Scientist: The target is a response regulatory domain-containing protein from Chloroflexota, possibly one domain of it: MPICKLGEESNVQSDKPKKVLIIDDDLALCEALKLILEPKEFTVASASNGQDGIQLCREWQPDIVVLDLLMPGMDGWDVAARIRSFSEVPIIVLSAVSKPELIAKALDQGIDEYLIKPVPGSVLAAHLKRLTRRSHTPAPNP

The starting minibinder is: QRERRRAERKRETDRIIREAERIVRRIQNSRGYYDRLYLEALEVLAERLESMRSDPRARRFLEKLERLIRRLERMMRRRRQ

Co-folded model of the target and the binder:
Amino acid sequence: MPICKLGEESNVQSDKPKKVLIIDDDLALCEALKLILEPKEFTVASASNGQDGIQLCREWQPDIVVLDLLMPGMDGWDVAARIRSFSEVPIIVLSAVSKPELIAKALDQGIDEYLIKPVPGSVLAAHLKRLTRRSHTPAPNP
Amino acid sequence: QRERRRAERKRETDRIIREAERIVRRIQNSRGYYDRLYLEALEVLAERLESMRSDPRARRFLEKLERLIRRLERMMRRRRQ
Repeated sequence: MPICKLGEESNVQSDKPKKVLIIDDDLALCEALKLILEPKEFTVASASNGQDGIQLCREWQPDIVVLDLLMPGMDGWDVAARIRSFSEVPIIVLSAVSKPELIAKALDQGIDEYLIKPVPGSVLAAHLKRLTRRSHTPAPNP
Repeated sequence: QRERRRAERKRETDRIIREAERIVRRIQNSRGYYDRLYLEALEVLAERLESMRSDPRARRFLEKLERLIRRLERMMRRRRQ
């Protein structure tokens, strides 16, 4: 993974906002994240279950995934593992659960960031920008 | 061409109002509606509707939304005490 230096954020031009895939069964949260992130130059899609999320991750090829570990019906760890079987896409976990064991497990299993709800939208956006900087520079508006 | 652009803006206004109504209902029905992200989302909706204040439906919904935002701010403040 390339090292992101201060001051390199704009050396390569791109026309497209970074693609964020939300995998979370909380429909209100997914809508909230879309509203918060799209004005910050992200494109957001969401899936309300793990299987749809894995399919979208494969087909839409997001620049970053925001994943809930506590979805009904499918273990979020299994979702992360399946994504890792075909992609190195950055994964942020956004969870209401702050158990140190889960945070450590996430980091050991290749989750790039573990954020605990509630989190300000500016903080989430900063993490999204940091983790996608190596594959994207902000596009100038037309 | 000007008339086509005006018709598009009206359809977009209608779409935005309907989307905002749907989103507010989901947040109000959510058990996690005290989440700061929900409050921030409602504030984004309010800013969007502010730019459309000339439409009476948008203005009326904006007033309802502003009351909801103030109520949630008070509830979140009490919970942090």

Every structure and binding change here is computed, not measured.

Does L37A/V44I leave binding intact?

Colleague: No, predicted binding is badly impaired. In the incumbent, the binder's Leu37 sits in helix 2 against the target's Leu29, Leu33 and Ile36, while its Val44 touches the target's Leu35. The mutant has no reliable pose. Alanine probably leaves that hydrophobic patch underfilled, though the larger isoleucine may contribute.

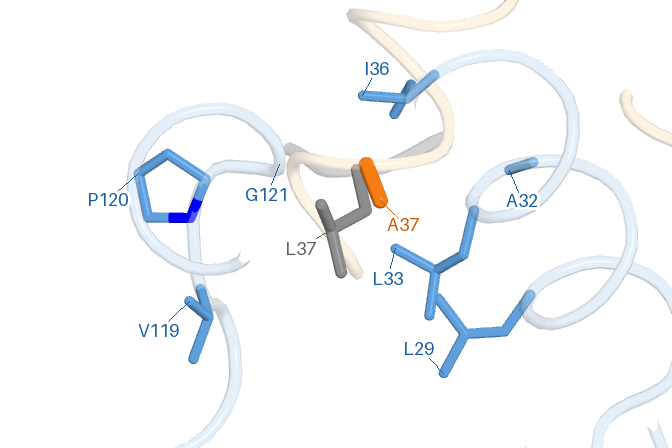
L37A near the target's Leu29, Leu33 and Ile36, with the old side chain gray, the new one orange and target residues blue. Each close-up shows one of several predicted models, with close polar atoms joined by dashes; the text follows the consensus of the predictions, so the two can differ.

Scientist: With R36L/A41W in the binder, would the complex be more or less stable?

Colleague: Much less stable, by prediction. In helix 2, the binder's Arg36 rests on the target's Pro120, and its Ala41 fits against the target's Ala32, Leu35 and Ile36. The mutant cannot be placed with confidence. I suspect tryptophan is too large for a spot that a methyl group fills.

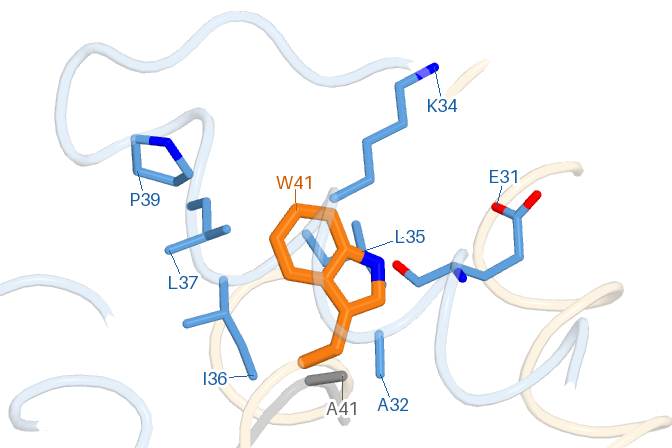
A41W overlaid on the incumbent's pose, by the target's Ala32, Leu35 and Ile36.

Scientist: Is R36L/L37R better, worse or a tie?

Colleague: Far worse in the prediction, with no dependable pose. Besides changing the binder's contact with the target's Pro120, it puts a charge where the binder's Leu37 meets nonpolar side chains. Burying arginine without a partner is usually costly, which could explain the loss.

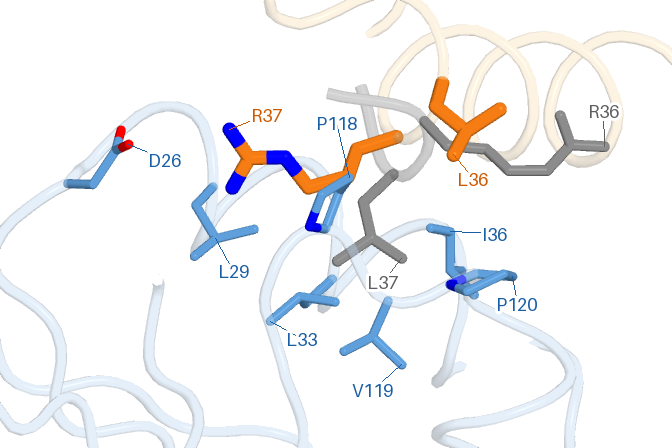
L37R and R36L near the target's Leu29, Leu33, Ile36 and Pro120.

Scientist: Would E19D/E40K bind better or worse than the incumbent?

Colleague: Much worse, the model says, and its placement is uncertain. The binder's Glu19, in helix 1, has no lasting target contact. Its Glu40, in helix 2, lies against the target's Ile36 and Pro120 and hydrogen-bonds to the backbone of Gly121. Lysine cannot accept a hydrogen bond from a backbone amide, so E40K is the likelier cause.

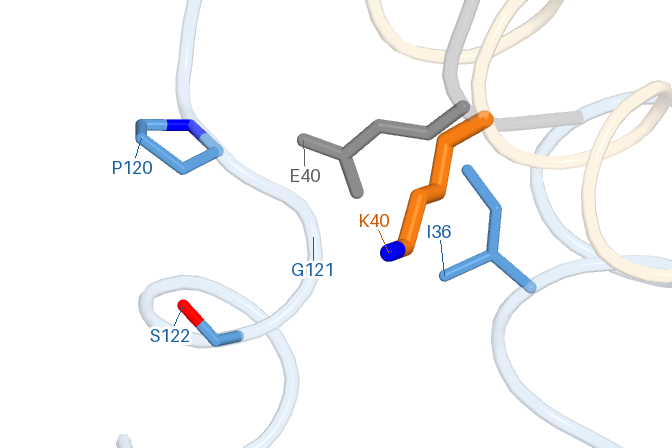
E40K overlaid on the incumbent's pose, by the target's Ile36, Pro120 and Gly121.

Scientist: Does Y38W/V44F improve complementarity at the interface?

Colleague: No, predicted binding worsens sharply. The binder's Tyr38, in helix 2, hydrogen-bonds to the target's Asp26 and lies over Ala28, Leu29 and Ala32. Tryptophan lacks its hydroxyl, and phenylalanine adds bulk beside the target's Leu35. Either might disturb the fit, but there is no trustworthy pose to check.

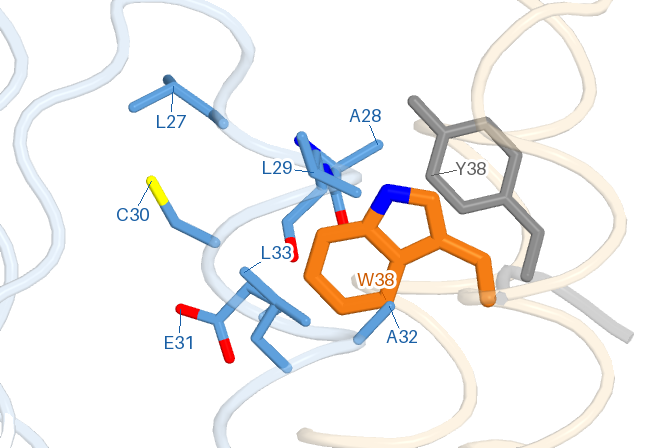
Y38W overlaid on the incumbent's pose, by the target's Ala28, Leu29 and Ala32.

Scientist: Does A41G/R71K make this a weaker binder?

Colleague: No, predicted binding is about the same, and the incumbent stays. The binder's Gly41 only grazes the target residues that alanine pressed against, and position 71, in helix 3, has no steady contact either way. The binder's Tyr38 gains packing with the target's Asp26 and loses it with Ala32, while the binder's Ile23 leaves the target's Leu35. The methyl at binder position 41 seems dispensable.

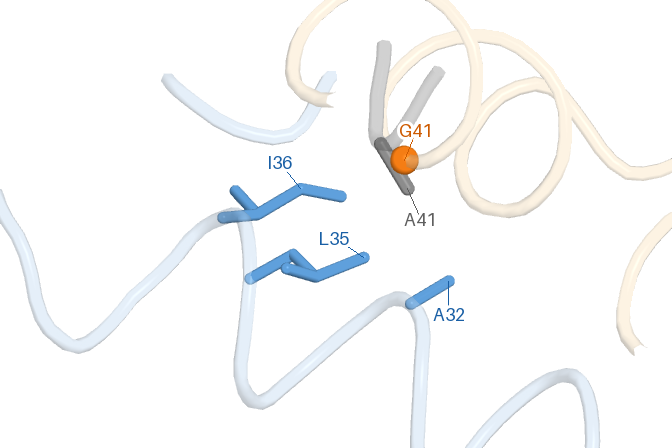
A41G beside the target's Ala32, Leu35 and Ile36.

Scientist: Does binding survive E40R/A41W?

Colleague: No, the predicted loss is large, and no clear pose emerges. Arginine is poorly suited to replace the binder's Glu40 as partner to the target's Gly121 backbone, and tryptophan again may crowd the target's helix around Ala32. Their effects can't be separated.

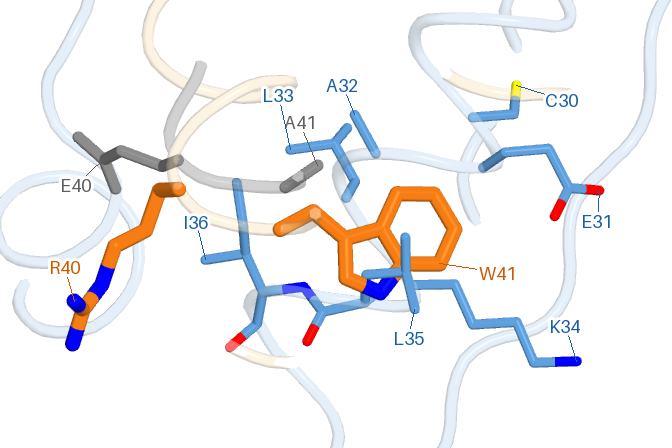
A41W and E40R overlaid on the incumbent's pose, with the target's Ala32, Leu35 and Ile36.

Scientist: Would E63R/K64E make the complex more or less stable?

Colleague: Less stable, as modelled. Both positions are in the binder's helix 3, and neither steadily touches the target before or after. The binder's Ile23 loses contact with the target's Leu35, but that also happens in A41G/R71K at no overall cost, so the contacts don't explain this result.

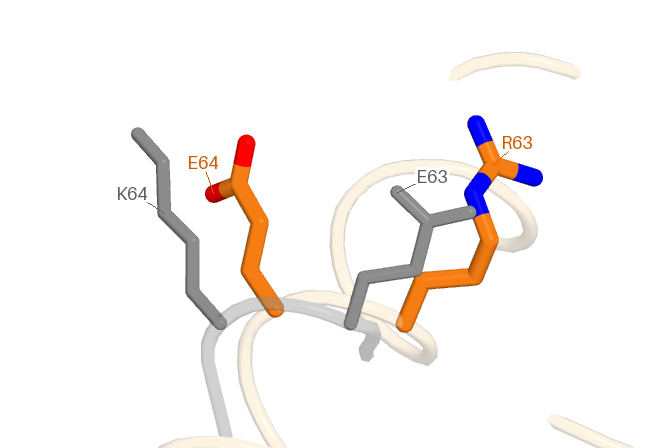
E63R and K64E with the old binder overlaid on the new pose, and no target residue near enough to draw.

Scientist: How would you tag D35F/V44T: better, worse or tie?

Colleague: Worse, by a wide predicted margin, with the pose unresolved. The binder's Asp35, in helix 2, touches the target's Pro118, and phenylalanine there is much bulkier. Threonine keeps valine's shape but brings a hydroxyl toward the target's nonpolar Leu35. Either could be unfavorable.

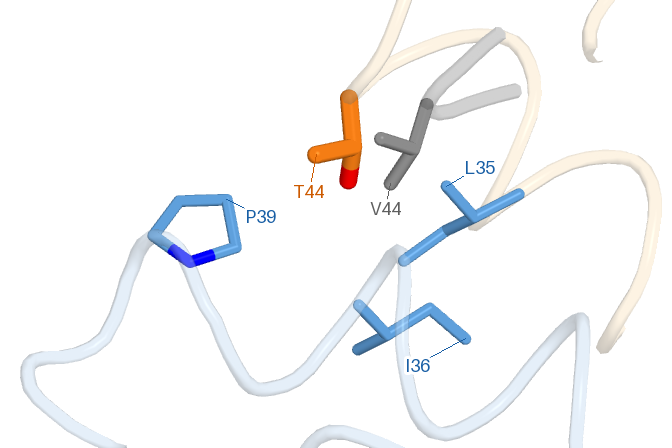
V44T near the target's Leu35, Ile36 and Pro39.

Scientist: Would D35Q/L37M bind better or worse than the incumbent?

Colleague: It is predicted to bind far worse, and has no convincing pose. Methionine keeps binder position 37 hydrophobic, so leucine's branched shape may matter against the target's Leu29, Leu33 and Ile36. But losing the binder's Asp35 beside the target's Pro118 could also be responsible.

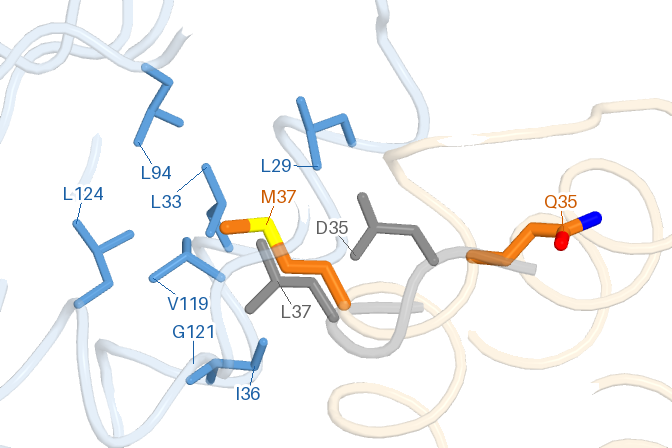
L37M and D35Q with the target's Leu29, Leu33, Ile36 and Val119.

Scientist: Does E19Q/L45H give a better fit to the target?

Colleague: No, computed binding worsens, and the pose is in doubt. The binder's Leu45, in helix 2, meets the target's Leu35, and the more polar histidine is probably a poorer partner. Glutamine removes a charge at binder position 19, but its own effect is hidden in this pair.

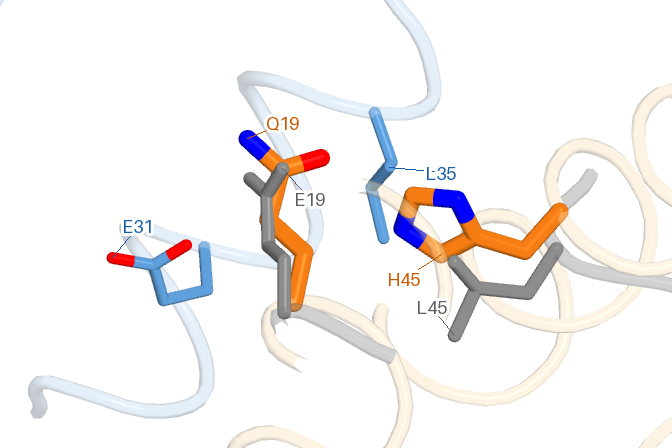
L45H and E19Q overlaid on the incumbent's pose, by the target's Glu31 and Leu35.

Scientist: Does R36L/L45N weaken the binder?

Colleague: Yes, it is predicted to be weaker, again without a settled pose. Asparagine is shorter and more polar than the leucine that reaches the target's Leu35, and the binder's arginine against the target's Pro120 is gone too. The drop is milder than in the earlier R36L mutants, suggesting that A41W and L37R add costs of their own.

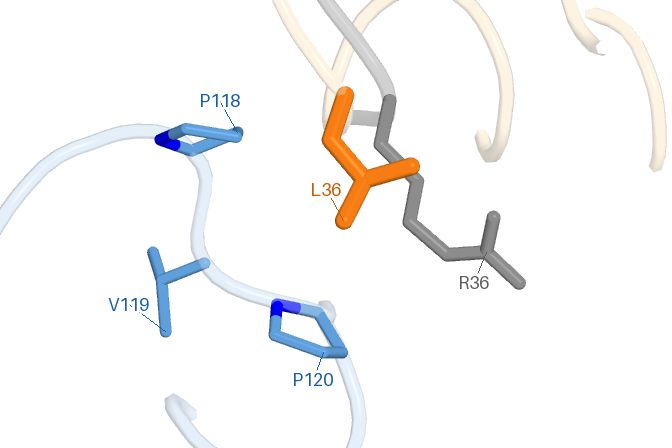
R36L beside the target's Pro118, Val119 and Pro120.

Scientist: Does I23L/Y34N leave binding intact?

Colleague: Yes, and predicted binding improves, making this the incumbent. The binder's Tyr34, in a loop, has no steady target contact, whereas Asn34 hydrogen-bonds to the target's Asp26 and Lys117 and nestles against Leu29 and Lys117. An amide can both donate and accept, which suits neighboring opposite charges.

In helix 1, the binder's Leu23 keeps isoleucine's contact with the target's Glu31 but trades Leu35 for Ala28. The binder's Tyr38 also loses touch with the target's Ala32. The new hydrogen bonds are a plausible source of the gain, though neither mutation is tested alone.

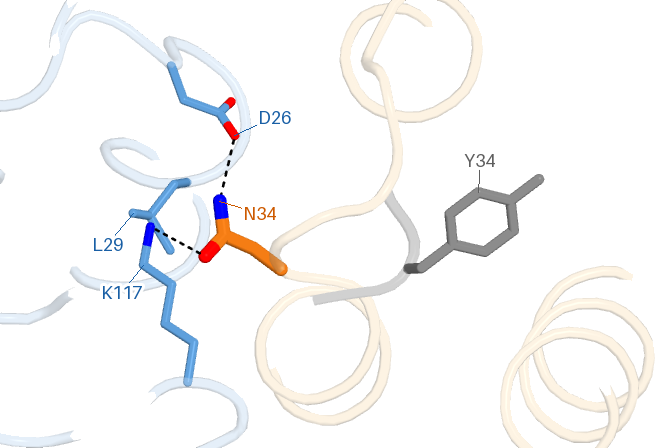
Y34N by the target's Asp26, Leu29 and Lys117, with the old binder overlaid on the new pose.

Scientist: If R22Y/E40V goes into that design, is the complex more or less stable?

Colleague: Far less stable in the model, with no secure pose. The binder's Arg22, in helix 1, forms a salt bridge with the target's Glu31, which tyrosine cannot do. Valine's side chain cannot hydrogen-bond to the target's Gly121 backbone. Losing both polar anchors probably explains the drop.

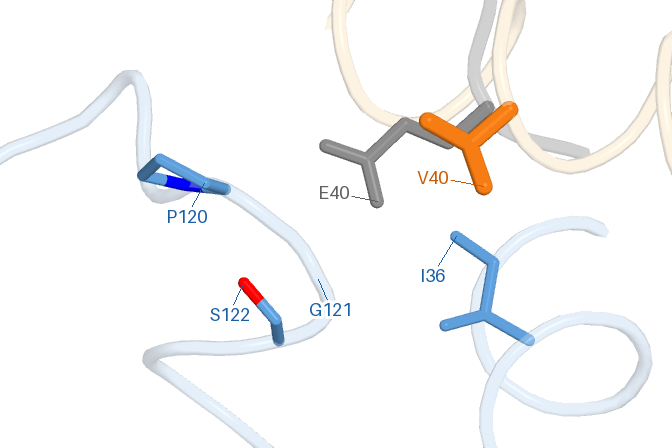
E40V near the target's Ile36, Pro120 and Gly121.

Scientist: Better, worse or tie for L23H/S30N?

Colleague: Much worse, by prediction. The binder's His23 touches the target's Glu31, Ala32 and Leu35 but gives up Ala28. In the binder's loop, Ser30 brushes the target's Asp26, while Asn30 has no steady contact. The binder's Tyr38 regains the target's Ala32, but the binder's Arg26 loses the target's Leu27, and its Asn34 loses both hydrogen bond and packing with the target's Lys117. The mutations may shift the binder enough to loosen these neighboring contacts.

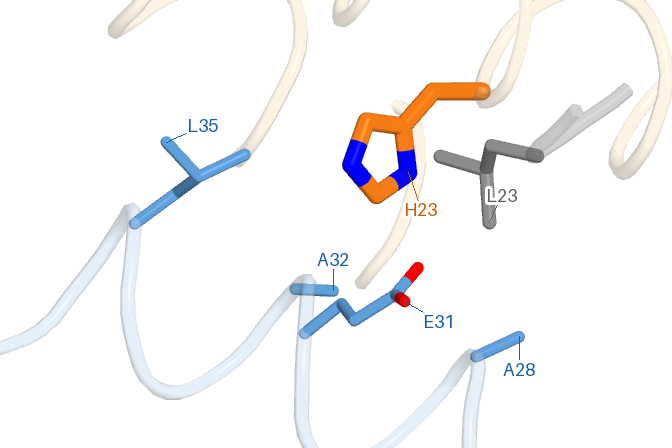
L23H among the target's Ala28, Glu31, Ala32 and Leu35.

Scientist: Would E19Q/F61L bind better or worse than the incumbent?

Colleague: Better, according to the prediction, and it takes over as incumbent. In the preceding design, the binder's Glu19 sits close to the target's Glu31, negative against negative. Gln19 instead hydrogen-bonds to Glu31 and touches the target's Leu35, and the binder's Tyr38 gains packing with the target's Asp26.

Turning repulsion into a hydrogen bond is the likely benefit. Binder position 61, in helix 3, has no steady target contact, but F61L could act indirectly. The earlier loss with E19Q/L45H may then reflect the histidine, though that mutant also lacks I23L/Y34N.

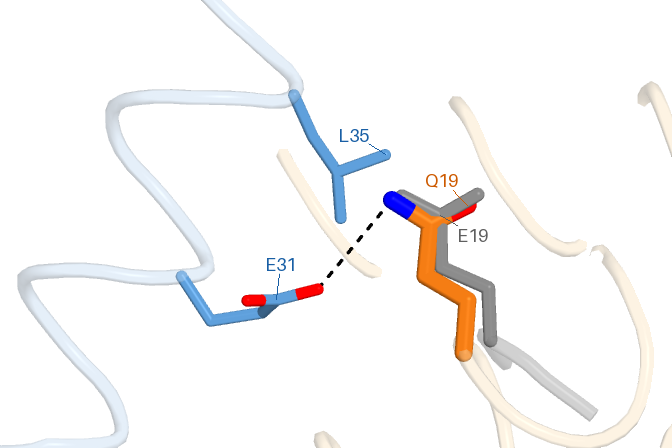
E19Q beside the target's Glu31 and Leu35.

Scientist: Does I27L/L45F improve complementarity?

Colleague: No, predicted binding falls steeply, and the pose is unreliable. The binder's Ile27, in helix 1, only skims the target's Ala28, while its Leu45 lies against the target's Leu35. Phenylalanine is hydrophobic but may be the wrong shape there, or I27L may disturb the binder's own packing.

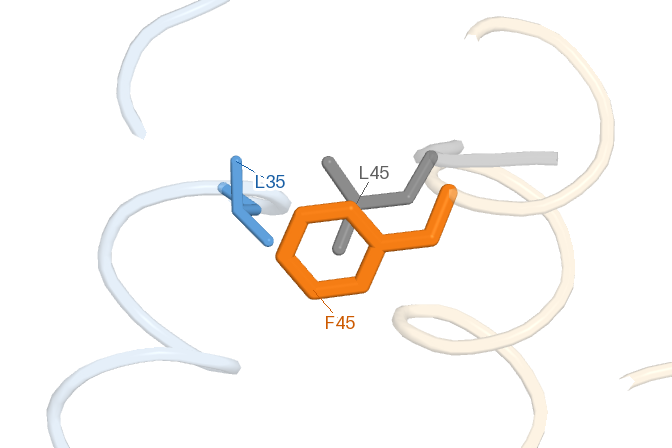
L45F next to the target's Leu35.

Scientist: Which design is best overall?

Colleague: The one carrying E19Q/I23L/Y34N/F61L. It has a confidently modelled interface and is predicted to bind far better than the start: QRERRRAERKRETDRIIRQAERLVRRIQNSRGYNDRLYLEALEVLAERLESMRSDPRARRLLEKLERLIRRLERMMRRRRQ

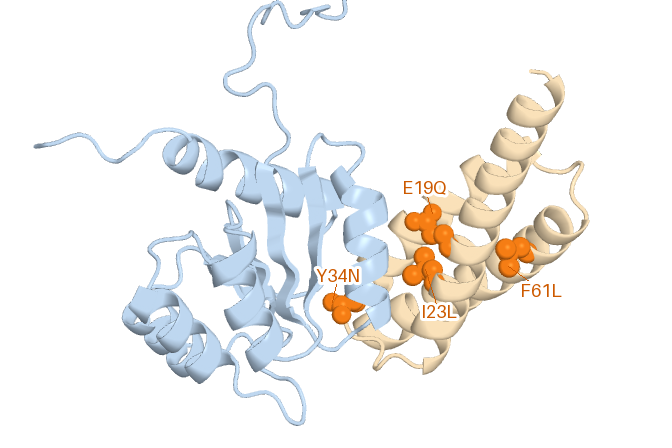
The final complex, with the target pale blue, the binder pale orange and side chains that differ from the start as orange spheres.

Scientist: What does this target want from a binder?

Colleague: The predictions favor a close hydrophobic fit bordered by matched polar groups, although paired mutations leave each position's role an inference. In the middle, they favor the binder's Leu37 against the target's Leu29, Leu33 and Ile36, its Leu45 against the target's Leu35, and a small residue, alanine or glycine, at binder position 41.

Around the target's Glu31, they favor positive or neutral partners: the binder's Arg22 and Arg26 for salt bridges, Gln19 for a hydrogen bond and Leu23 for packing. The binder's Asn34 links the target's Asp26 and Lys117, with its Tyr38 also bonding to Asp26. At the other edge, the binder's Glu40 bonds to the target's Gly121 backbone, and its Arg36 rests on the target's Pro120.

The predictions argue against bulk at binder position 41, replacing the leucines at 37 and 45, losing the hydrogen-bond acceptor at 40, and placing a negative charge beside the target's Glu31.